A glutamate on one of the target's helices marked this site, lying beside a stretch of strand and loop whose backbone was open to hydrogen bonding. The target was an FAD/FMN-containing dehydrogenase from Ferrimonas, possibly just one domain of it, and the binder was a nanobody.

Target sequence: MKKYLVAAALSAATVFPAAALEMGQPLPYLTLEDQHGGAHSLTGNVHTLLFTRDKGGSDVASAALDGVEQAQLEAKQVVYVADISIMPSIITSMFALPKMRKQPWLTLMDDKGDATANFPHQTNEVTMVRFENGNVADIQYFSDGAELKTALAL

Starting nanobody: QVQLVESGGGLVQTGGSLRLSCAASGRTFSKLIMGWFRQAPGKEREFVSSISAGGILTFYANSVKGRFTISRDNAKNTVYLQMNSLKAEDTAVYYCAASRRHFGTFDTVEEANYWGQGTQVTVSS

Predicted complex (target, then binder):
């Protein structure tokens, strides 16, 4: 079994992968905690996965989800995953987590960066992955929250 | 009010499989977090698995991870528990449960708002 992710067309680097999101591949098995400490495994019912790896991306995602509750995300089968590993843990615990706990949607967190190391990403953007029949069918990047919100039909 | 009715329990040998179903009445099923709990004789009811309202998130007790799979079909108002590699320790009455929590999954008896009557699963060697 390959352990390496070849990132989308913009990457030449070989990375030791945990999970990959590539065109035609299934959503990998993934268990992450939300900001409230609840552990969750993603299922093949996910239609849209949003991914961010940095503050700029998370700001775009937050703007897109402004006024949105988790029940709406469940109805659209949208999940939000964030790699928060680039923040020092004290910044995460003192500032980021308290803010995230006030949000009415769940953020599934990769606090070490290992689980999502091979996810496609671009700096300061949200990666939107769409699935059809359990397999990746489309990957798009958004730098504007209003455009992302429109694309999610939220 | 939601009514939950379990089926699919029975007698099975160690290493075998069973699929439990839980049919729900009411048009709010797609807004409920669904779960399975079990109770062996002389023990307290314990969490087995739960699934979010949209079916995108699941959670499992450590004792069943990798062996049990929860799923749901909101068009049929039904939640399922596929139980594989059954062990004697899995012998219990299995209860379907539903929670009105707004999001995520649940794993405590206190979080459940609705319960079924239960279905017996007996695993023999």
């Amino acid at each position: 079994m390959k352990k390496y992710l070849v990132a989308a067309a913009l990457s030449a680097a070989t990375v030791f992968p945990a999970a990959a999101l590539e065109m035609g591949q299934p959503l990998p098995y993934l268990t992450l905690e939300d900001q409230h400490g609840g552990a969750h495994s993603l299922t093949g019912n996910v239609h849209t996965l949003l991914f961010t790896r940095d503050k700029g991306g998370s700001d775009v995602a937050s703007a897109a989800l402004d006024g949105v509750e988790q029940a709406q995300l469940e109805a659209k089968q949208v999940v939000y995953v964030a790699d928060i590993s680039i923040m020092p843990s004290i910044i995460t615990s003192m500032f980021a987590l308290p803010k995230m706990r006030k949000q009415p949607w769940l953020t599934l967190m990769d606090d070490k960066g290992d689980a999502t190391a091979n996810f496609p990403h671009q700096t300061n953007e949200v990666t939107m992955v769409r699935f059809e029949n359990g397999n990746v069918a489309d990957i798009q990047y958004f730098s504007d929250g209003a455009e992302l919100k429109t694309a999610l039909a939220l | 009010q939601v009514q939950l009715v379990e089926s699919g329990g029975g007698l099975v040998q160690t290493g075998g499989s069973l699929r439990l179903s839980c049919a729900a009445s009411g048009r709010t099923f797609s807004k409920l977090i669904m779960g399975w709990f079990r109770q062996a004789p002389g023990k307290e009811r314990e969490f087995v698995s739960s699934i979010s309202a949209g079916g995108i998130l699941t959670f499992y007790a450590n004792s069943v991870k990798g062996r049990f799979t929860i799923s749901r079909d909101n068009a049929k108002n039904t939640v399922y528990l596929q139980m594989n590699s059954l062990k004697a320790e899995d012998t219990a009455v299995y209860y379907c449960a539903a929670s009105r929590r707004h999001f995520g999954t649940f794993d405590t008896v206190e979080e459940a708002n609705y319960w079924g009557q239960g279905t017996q699963v007996t695993v023999s060697s």

All structures and effects on binding here were computed predictions, not measurements. Numbering runs sequentially along each chain, without an antibody scheme.

At the start, the binder's CDR2 loop met that glutamate, Glu74, and ran along the target from Ala39 to Val46, while CDR3 reached His40, Gln70 and Leu106. Each step made substitutions in the template, the best design up to that point.

## Step 1: Arginine and tryptophan

The first step was p.Ile56Arg + p.Phe103Trp. The binder's Ile56 had paired backbones with target Thr43 and nestled among Asn45, Val46, Glu74 and Gln77, while Phe103 had touched target Gln70 and Leu106. The predicted effect on binding, judged against the template, was a large reduction. The variant could not be placed reliably, so neither larger side chain could be singled out.

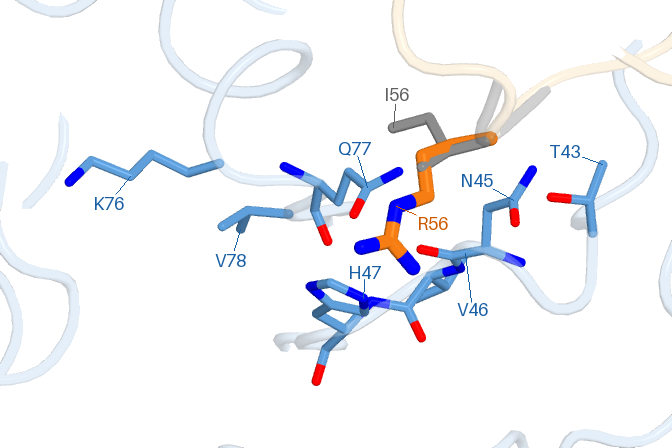
The p.Ile56Arg variant is laid onto the earlier pose near target Thr43, Val46 and Gln77, with the old side chain gray, the new one orange and target residues blue. Each close-up shows one of several predicted models, with close polar atoms joined by dashes; only those that persist from model to model count as bonds in the text.

## Step 2: Valine at 56

A change was made to the same isoleucine, beside target Val46 and Gln77: p.Ile56Val. The modelled outcome for binding was essentially no change, and the template stayed. Valine kept the backbone pairing and traded contact with target Glu74 for Val79, suggesting that a smaller side chain, also branched at its beta carbon, could do the same job.

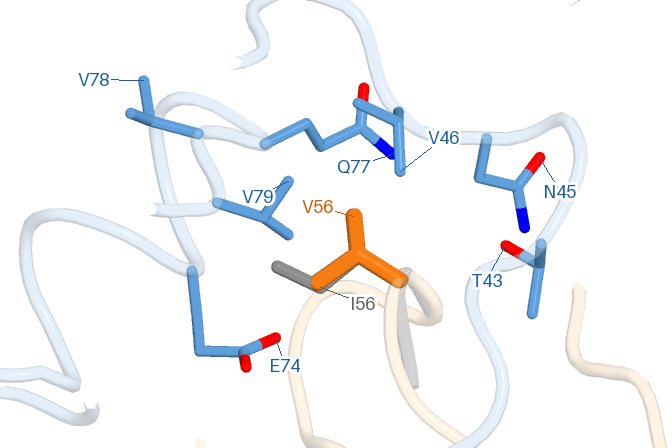
The p.Ile56Val substitution is shown with target Val46, Glu74, Gln77 and Val79.

## Step 3: Tyrosine and proline

In p.Gly54Tyr + p.Phe59Pro, the glycine's backbone had hydrogen-bonded to target Glu74 and Gln77, and the phenylalanine had rested on target Ala39. Predicted binding afterward was far weaker, with no dependable placement of the nanobody. Losing glycine's flexibility or imposing proline's rigidity could each have distorted CDR2.

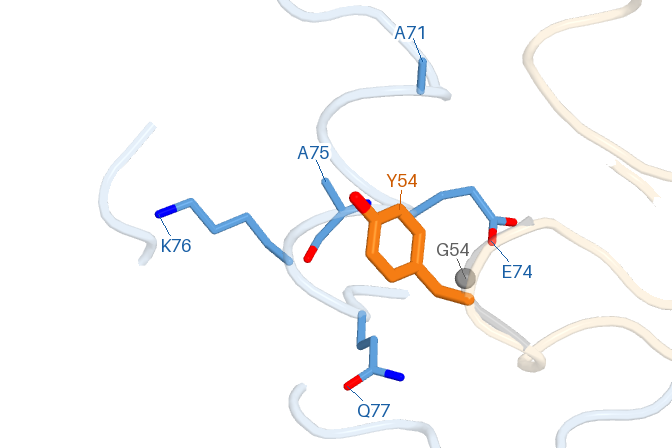
The p.Gly54Tyr variant is overlaid on the earlier pose beside target Glu74 and Gln77.

## Step 4: Valine at 58

Next came p.Thr58Val. The threonine had touched target Thr43 and bonded to the backbone of Ser41 through both its own backbone and its side chain. The computed effect on binding was an improvement, and this became the template. Valine gave up the hydroxyl's bond but kept the backbone pairing and lay against Ser41 and Thr43. A compact nonpolar group probably suited this surface, being cheaper than a hydroxyl to withdraw from water.

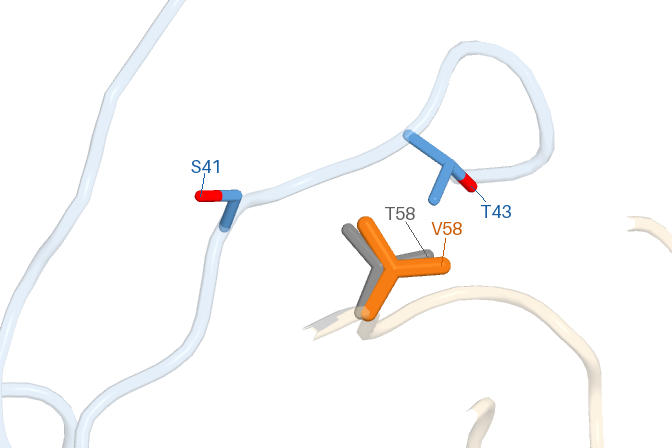
The p.Thr58Val substitution is shown against target Ser41 and Thr43.

## Step 5: Isoleucine at 57

The substitution p.Leu57Ile altered a leucine that had leaned on target His40. The predicted outcome for binding was a decline. Isoleucine touched target His40, Ser41 and Leu42, and the binder's Ile56 gained target Val79. The added contacts did not explain the loss, though branching nearer the backbone may have fitted less comfortably.

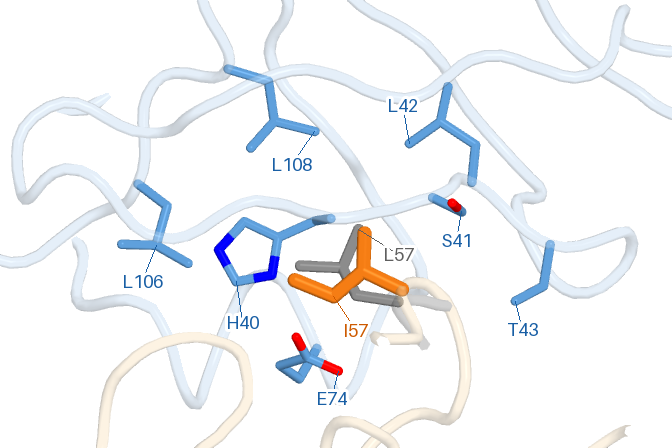
The p.Leu57Ile substitution appears with target His40, Ser41 and Leu42.

## Step 6: Serine and leucine

The pair p.Gly54Ser + p.Ile56Leu replaced residues that had both contacted target Glu74 and Gln77. Modelled binding afterward was much weaker. The backbone of Ser54 bonded to target Asn45 instead, and Leu56 exchanged Asn45 for Val79. In CDR3, Gly104 gained a backbone bond to target Glu74, while Thr105 stopped resting on target His40. The loops seemed to have shifted, and either substitution could have been responsible.

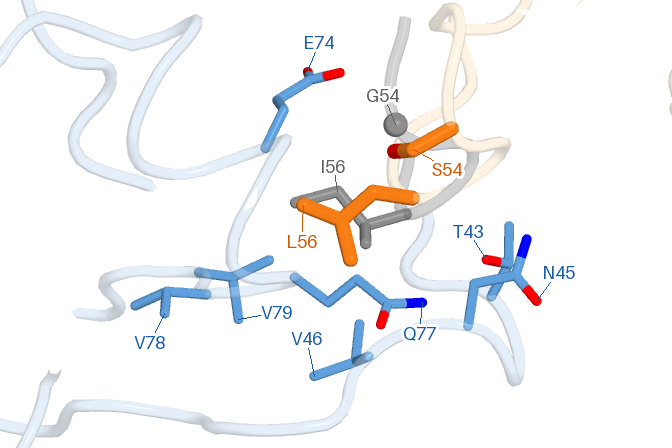
The pair p.Gly54Ser + p.Ile56Leu is shown among target Asn45, Glu74, Gln77 and Val79.

## Step 7: Phenylalanine at 57

With p.Leu57Phe, the leucine against target His40 became aromatic. The expected effect on binding, relative to the template, was a reduction. The ring kept His40 and reached target Leu42, Val79 and Leu108, but the binder's Thr105 lost its hydrogen bond to His40. Extra bulk may have disturbed the arrangement around that histidine.

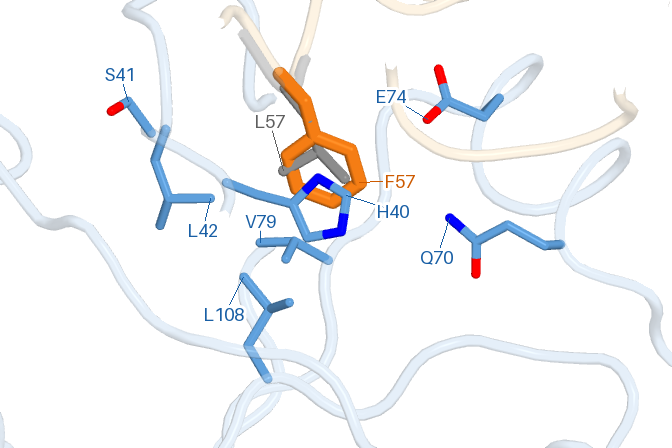
The p.Leu57Phe substitution appears with target His40, Leu42, Val79 and Leu108.

## Step 8: Aspartate at 52

A change was made to the serine that had hydrogen-bonded to target Glu74: p.Ser52Asp. The computed outcome for binding was a decline. Aspartate put a negative charge beside the glutamate, and the binder's Gly54 lost its backbone bond to target Gln77. Exchanging a hydrogen bond donor for a repelling charge was the likely cause.

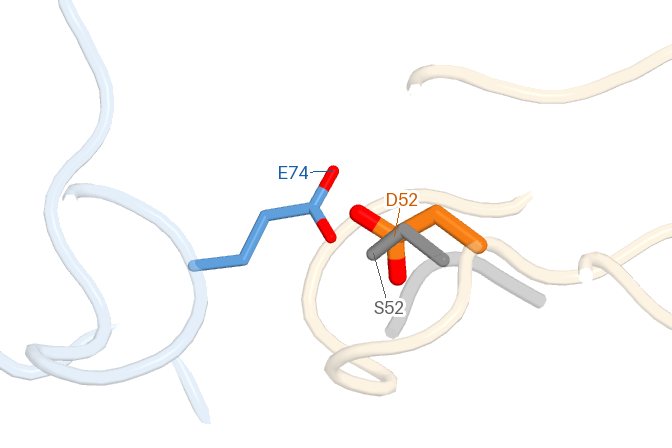
The p.Ser52Asp substitution is shown beside target Glu74.

## Step 9: Proline and asparagine

In p.Ala53Pro + p.Arg101Asn, the alanine had only grazed target Glu74, and the arginine had made no lasting target contact. Predicted binding afterward was stronger, and both substitutions entered the template. Pro53 settled against Glu74, while Asn101 likewise found no consistent partner. Proline may have steadied the loop, although an indirect contribution from position 101 could not be excluded.

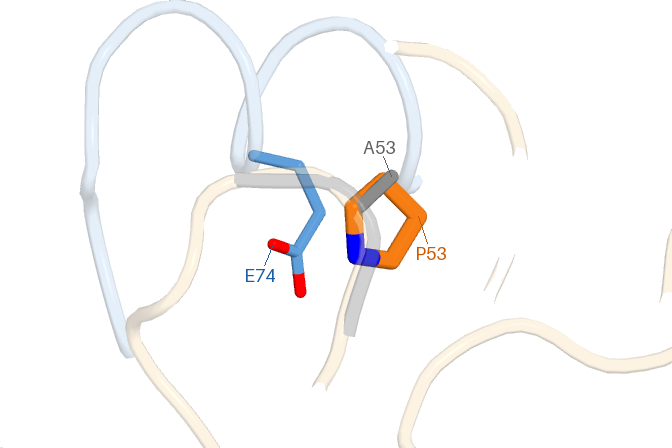
The p.Ala53Pro substitution appears next to target Glu74.

## Step 10: Tyrosine at 58

The substitution p.Val58Tyr replaced the valine lying against target Ser41 and Thr43. Its modelled effect on binding was a large reduction. Tyrosine kept those contacts and the backbone pairing, and added target Leu42, so the contacts offered no clear explanation. The ring was perhaps too large for a spot where the backbones ran so close.

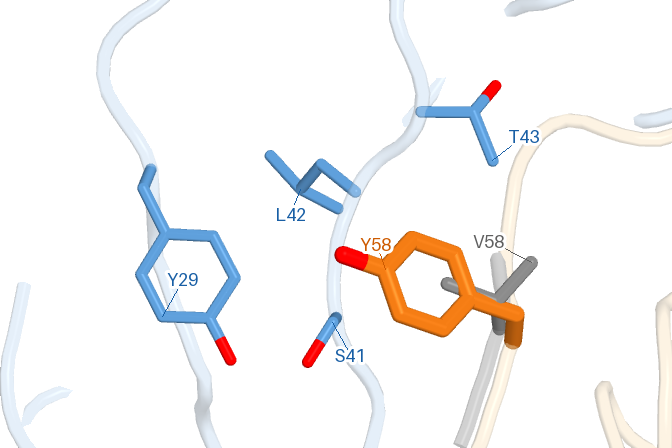
The p.Val58Tyr substitution is shown with target Ser41, Leu42 and Thr43.

## Step 11: Isoleucine and tryptophan

The binder next received p.Leu57Ile + p.Phe59Trp, at residues touching target His40 and Ala39, respectively. The predicted outcome for binding was a steep decline. Both new residues kept the same partners, leaving the loss unexplained by contacts. Ile57 had already been unfavorable alone, and tryptophan may have added to the cost.

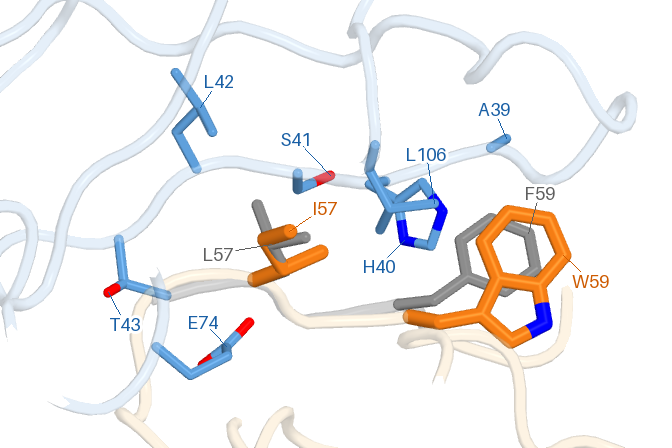
The pair p.Leu57Ile + p.Phe59Trp appears with target Ala39 and His40.

## Step 12: Threonine and tyrosine

With p.Ile56Thr + p.Phe59Tyr, hydroxyls arrived where isoleucine had met target Asn45, Val46, Glu74 and Gln77, and phenylalanine had met Ala39. Computed binding was about the same, so the template stayed. Thr56 hydrogen-bonded to target Glu74, held Thr43 through its backbone and touched Val46, Gln77 and Val79. Tyr59 remained on target Ala39, and the binder's Phe103 gained target His36. Like valine, threonine shares isoleucine's beta branch, which may have been why it was tolerated.

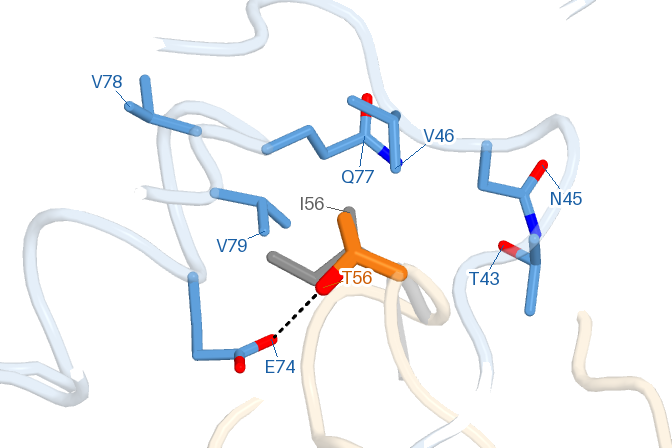
The p.Ile56Thr substitution is shown among target Thr43, Val46, Glu74 and Gln77.

## Step 13: Lysine and glutamine

The pair p.Pro53Lys + p.Ile56Gln replaced the proline against target Glu74 and the isoleucine between that glutamate and Asn45. The predicted effect on binding was a large reduction. Lys53 made a backbone bond to Glu74, Gln56 exchanged target Asn45 for Val79, and the binder's Leu57 also reached Val79. Losing proline's rigidity, the beta branch or both could have outweighed these new contacts.

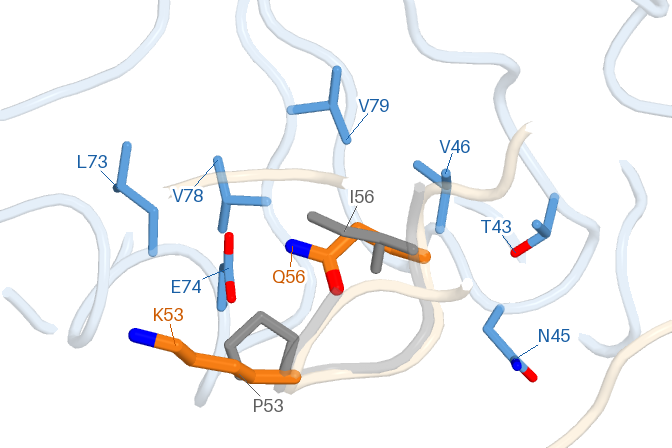
The pair p.Pro53Lys + p.Ile56Gln appears with target Thr43, Val46, Glu74 and Val79.

## Step 14: Tryptophan at 56

A single change, p.Ile56Trp, was made to the residue tucked among target Asn45, Val46, Glu74 and Gln77. The modelled outcome for binding was a sharp decline. No trustworthy arrangement of the complex emerged, and the simplest reading was that the niche could not hold so large a ring.

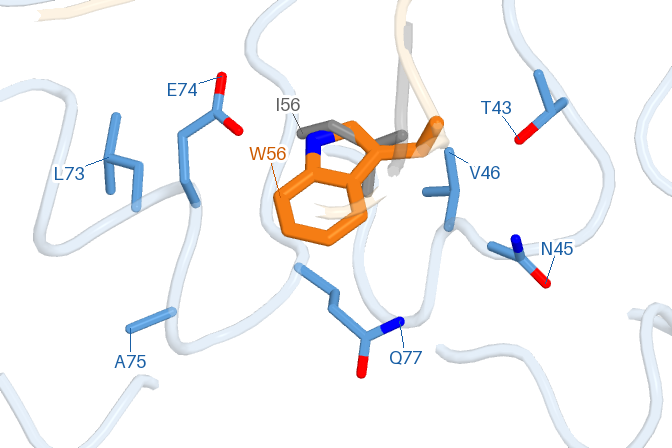
The p.Ile56Trp substitution is shown near target Asn45, Val46, Glu74 and Gln77.

## Step 15: Arginine and isoleucine

In p.Phe59Arg + p.Phe103Ile, the template's rings had touched target Ala39 and Gln70, respectively. Predicted binding afterward was stronger, and both substitutions were kept. Arg59 lay against target Gly38 and hydrogen-bonded to the backbone of Ala39, while Ile103 touched target Gln70 and Leu106. The new polar bond, a better nonpolar fit or both could have produced the gain.

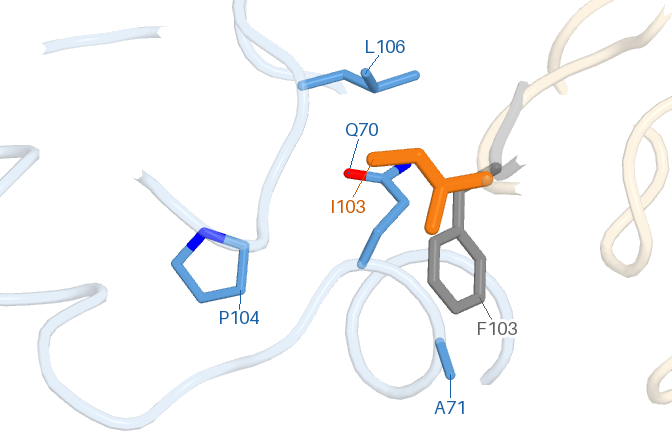
The p.Phe103Ile substitution appears with target Gln70 and Leu106.

## What the target wanted

The best design carried p.Ala53Pro + p.Thr58Val + p.Phe59Arg + p.Arg101Asn + p.Phe103Ile. Its predicted binding was far better than the starting nanobody's, and its interface was modelled with confidence.

Final nanobody: QVQLVESGGGLVQTGGSLRLSCAASGRTFSKLIMGWFRQAPGKEREFVSSISPGGILVRYANSVKGRFTISRDNAKNTVYLQMNSLKAEDTAVYYCAASRNHIGTFDTVEEANYWGQGTQVTVSS

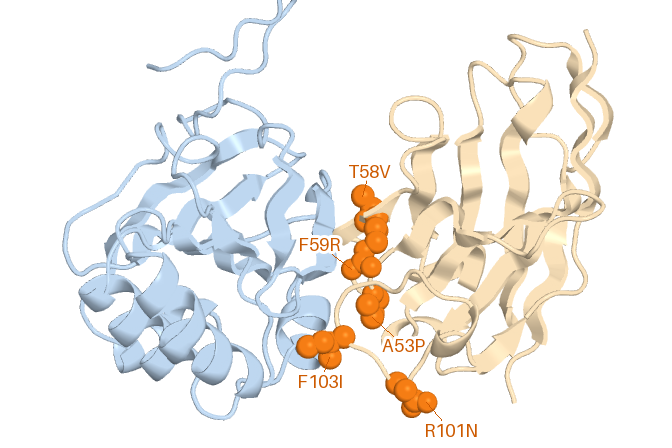
The final complex is shown with the target pale blue, the binder pale orange and side chains that differ from the start as orange spheres.

CDR2 carried most of the interface, with binder positions 54, 55, 56 and 58 bonding through their backbones. Near target Glu74, the predictions favored serine over an acid at 52, along with proline at 53 and glycine at 54, though those two were only changed alongside other residues. They favored a compact, beta-branched side chain at 56, leucine at 57 against target His40, and small, nonpolar valine at 58 over target Ser41 and Thr43. Arginine at 59 and isoleucine at 103 were favored as a pair, while the unchanged Thr105 hydrogen-bonded to target His40.

The predictions argued against negative charge beside Glu74, aromatic bulk at binder positions 56 to 58, and isoleucine at 57. Several variants touched more of the target yet fared worse, so side chains that fitted around the backbone pairing appeared to matter more than extra reach.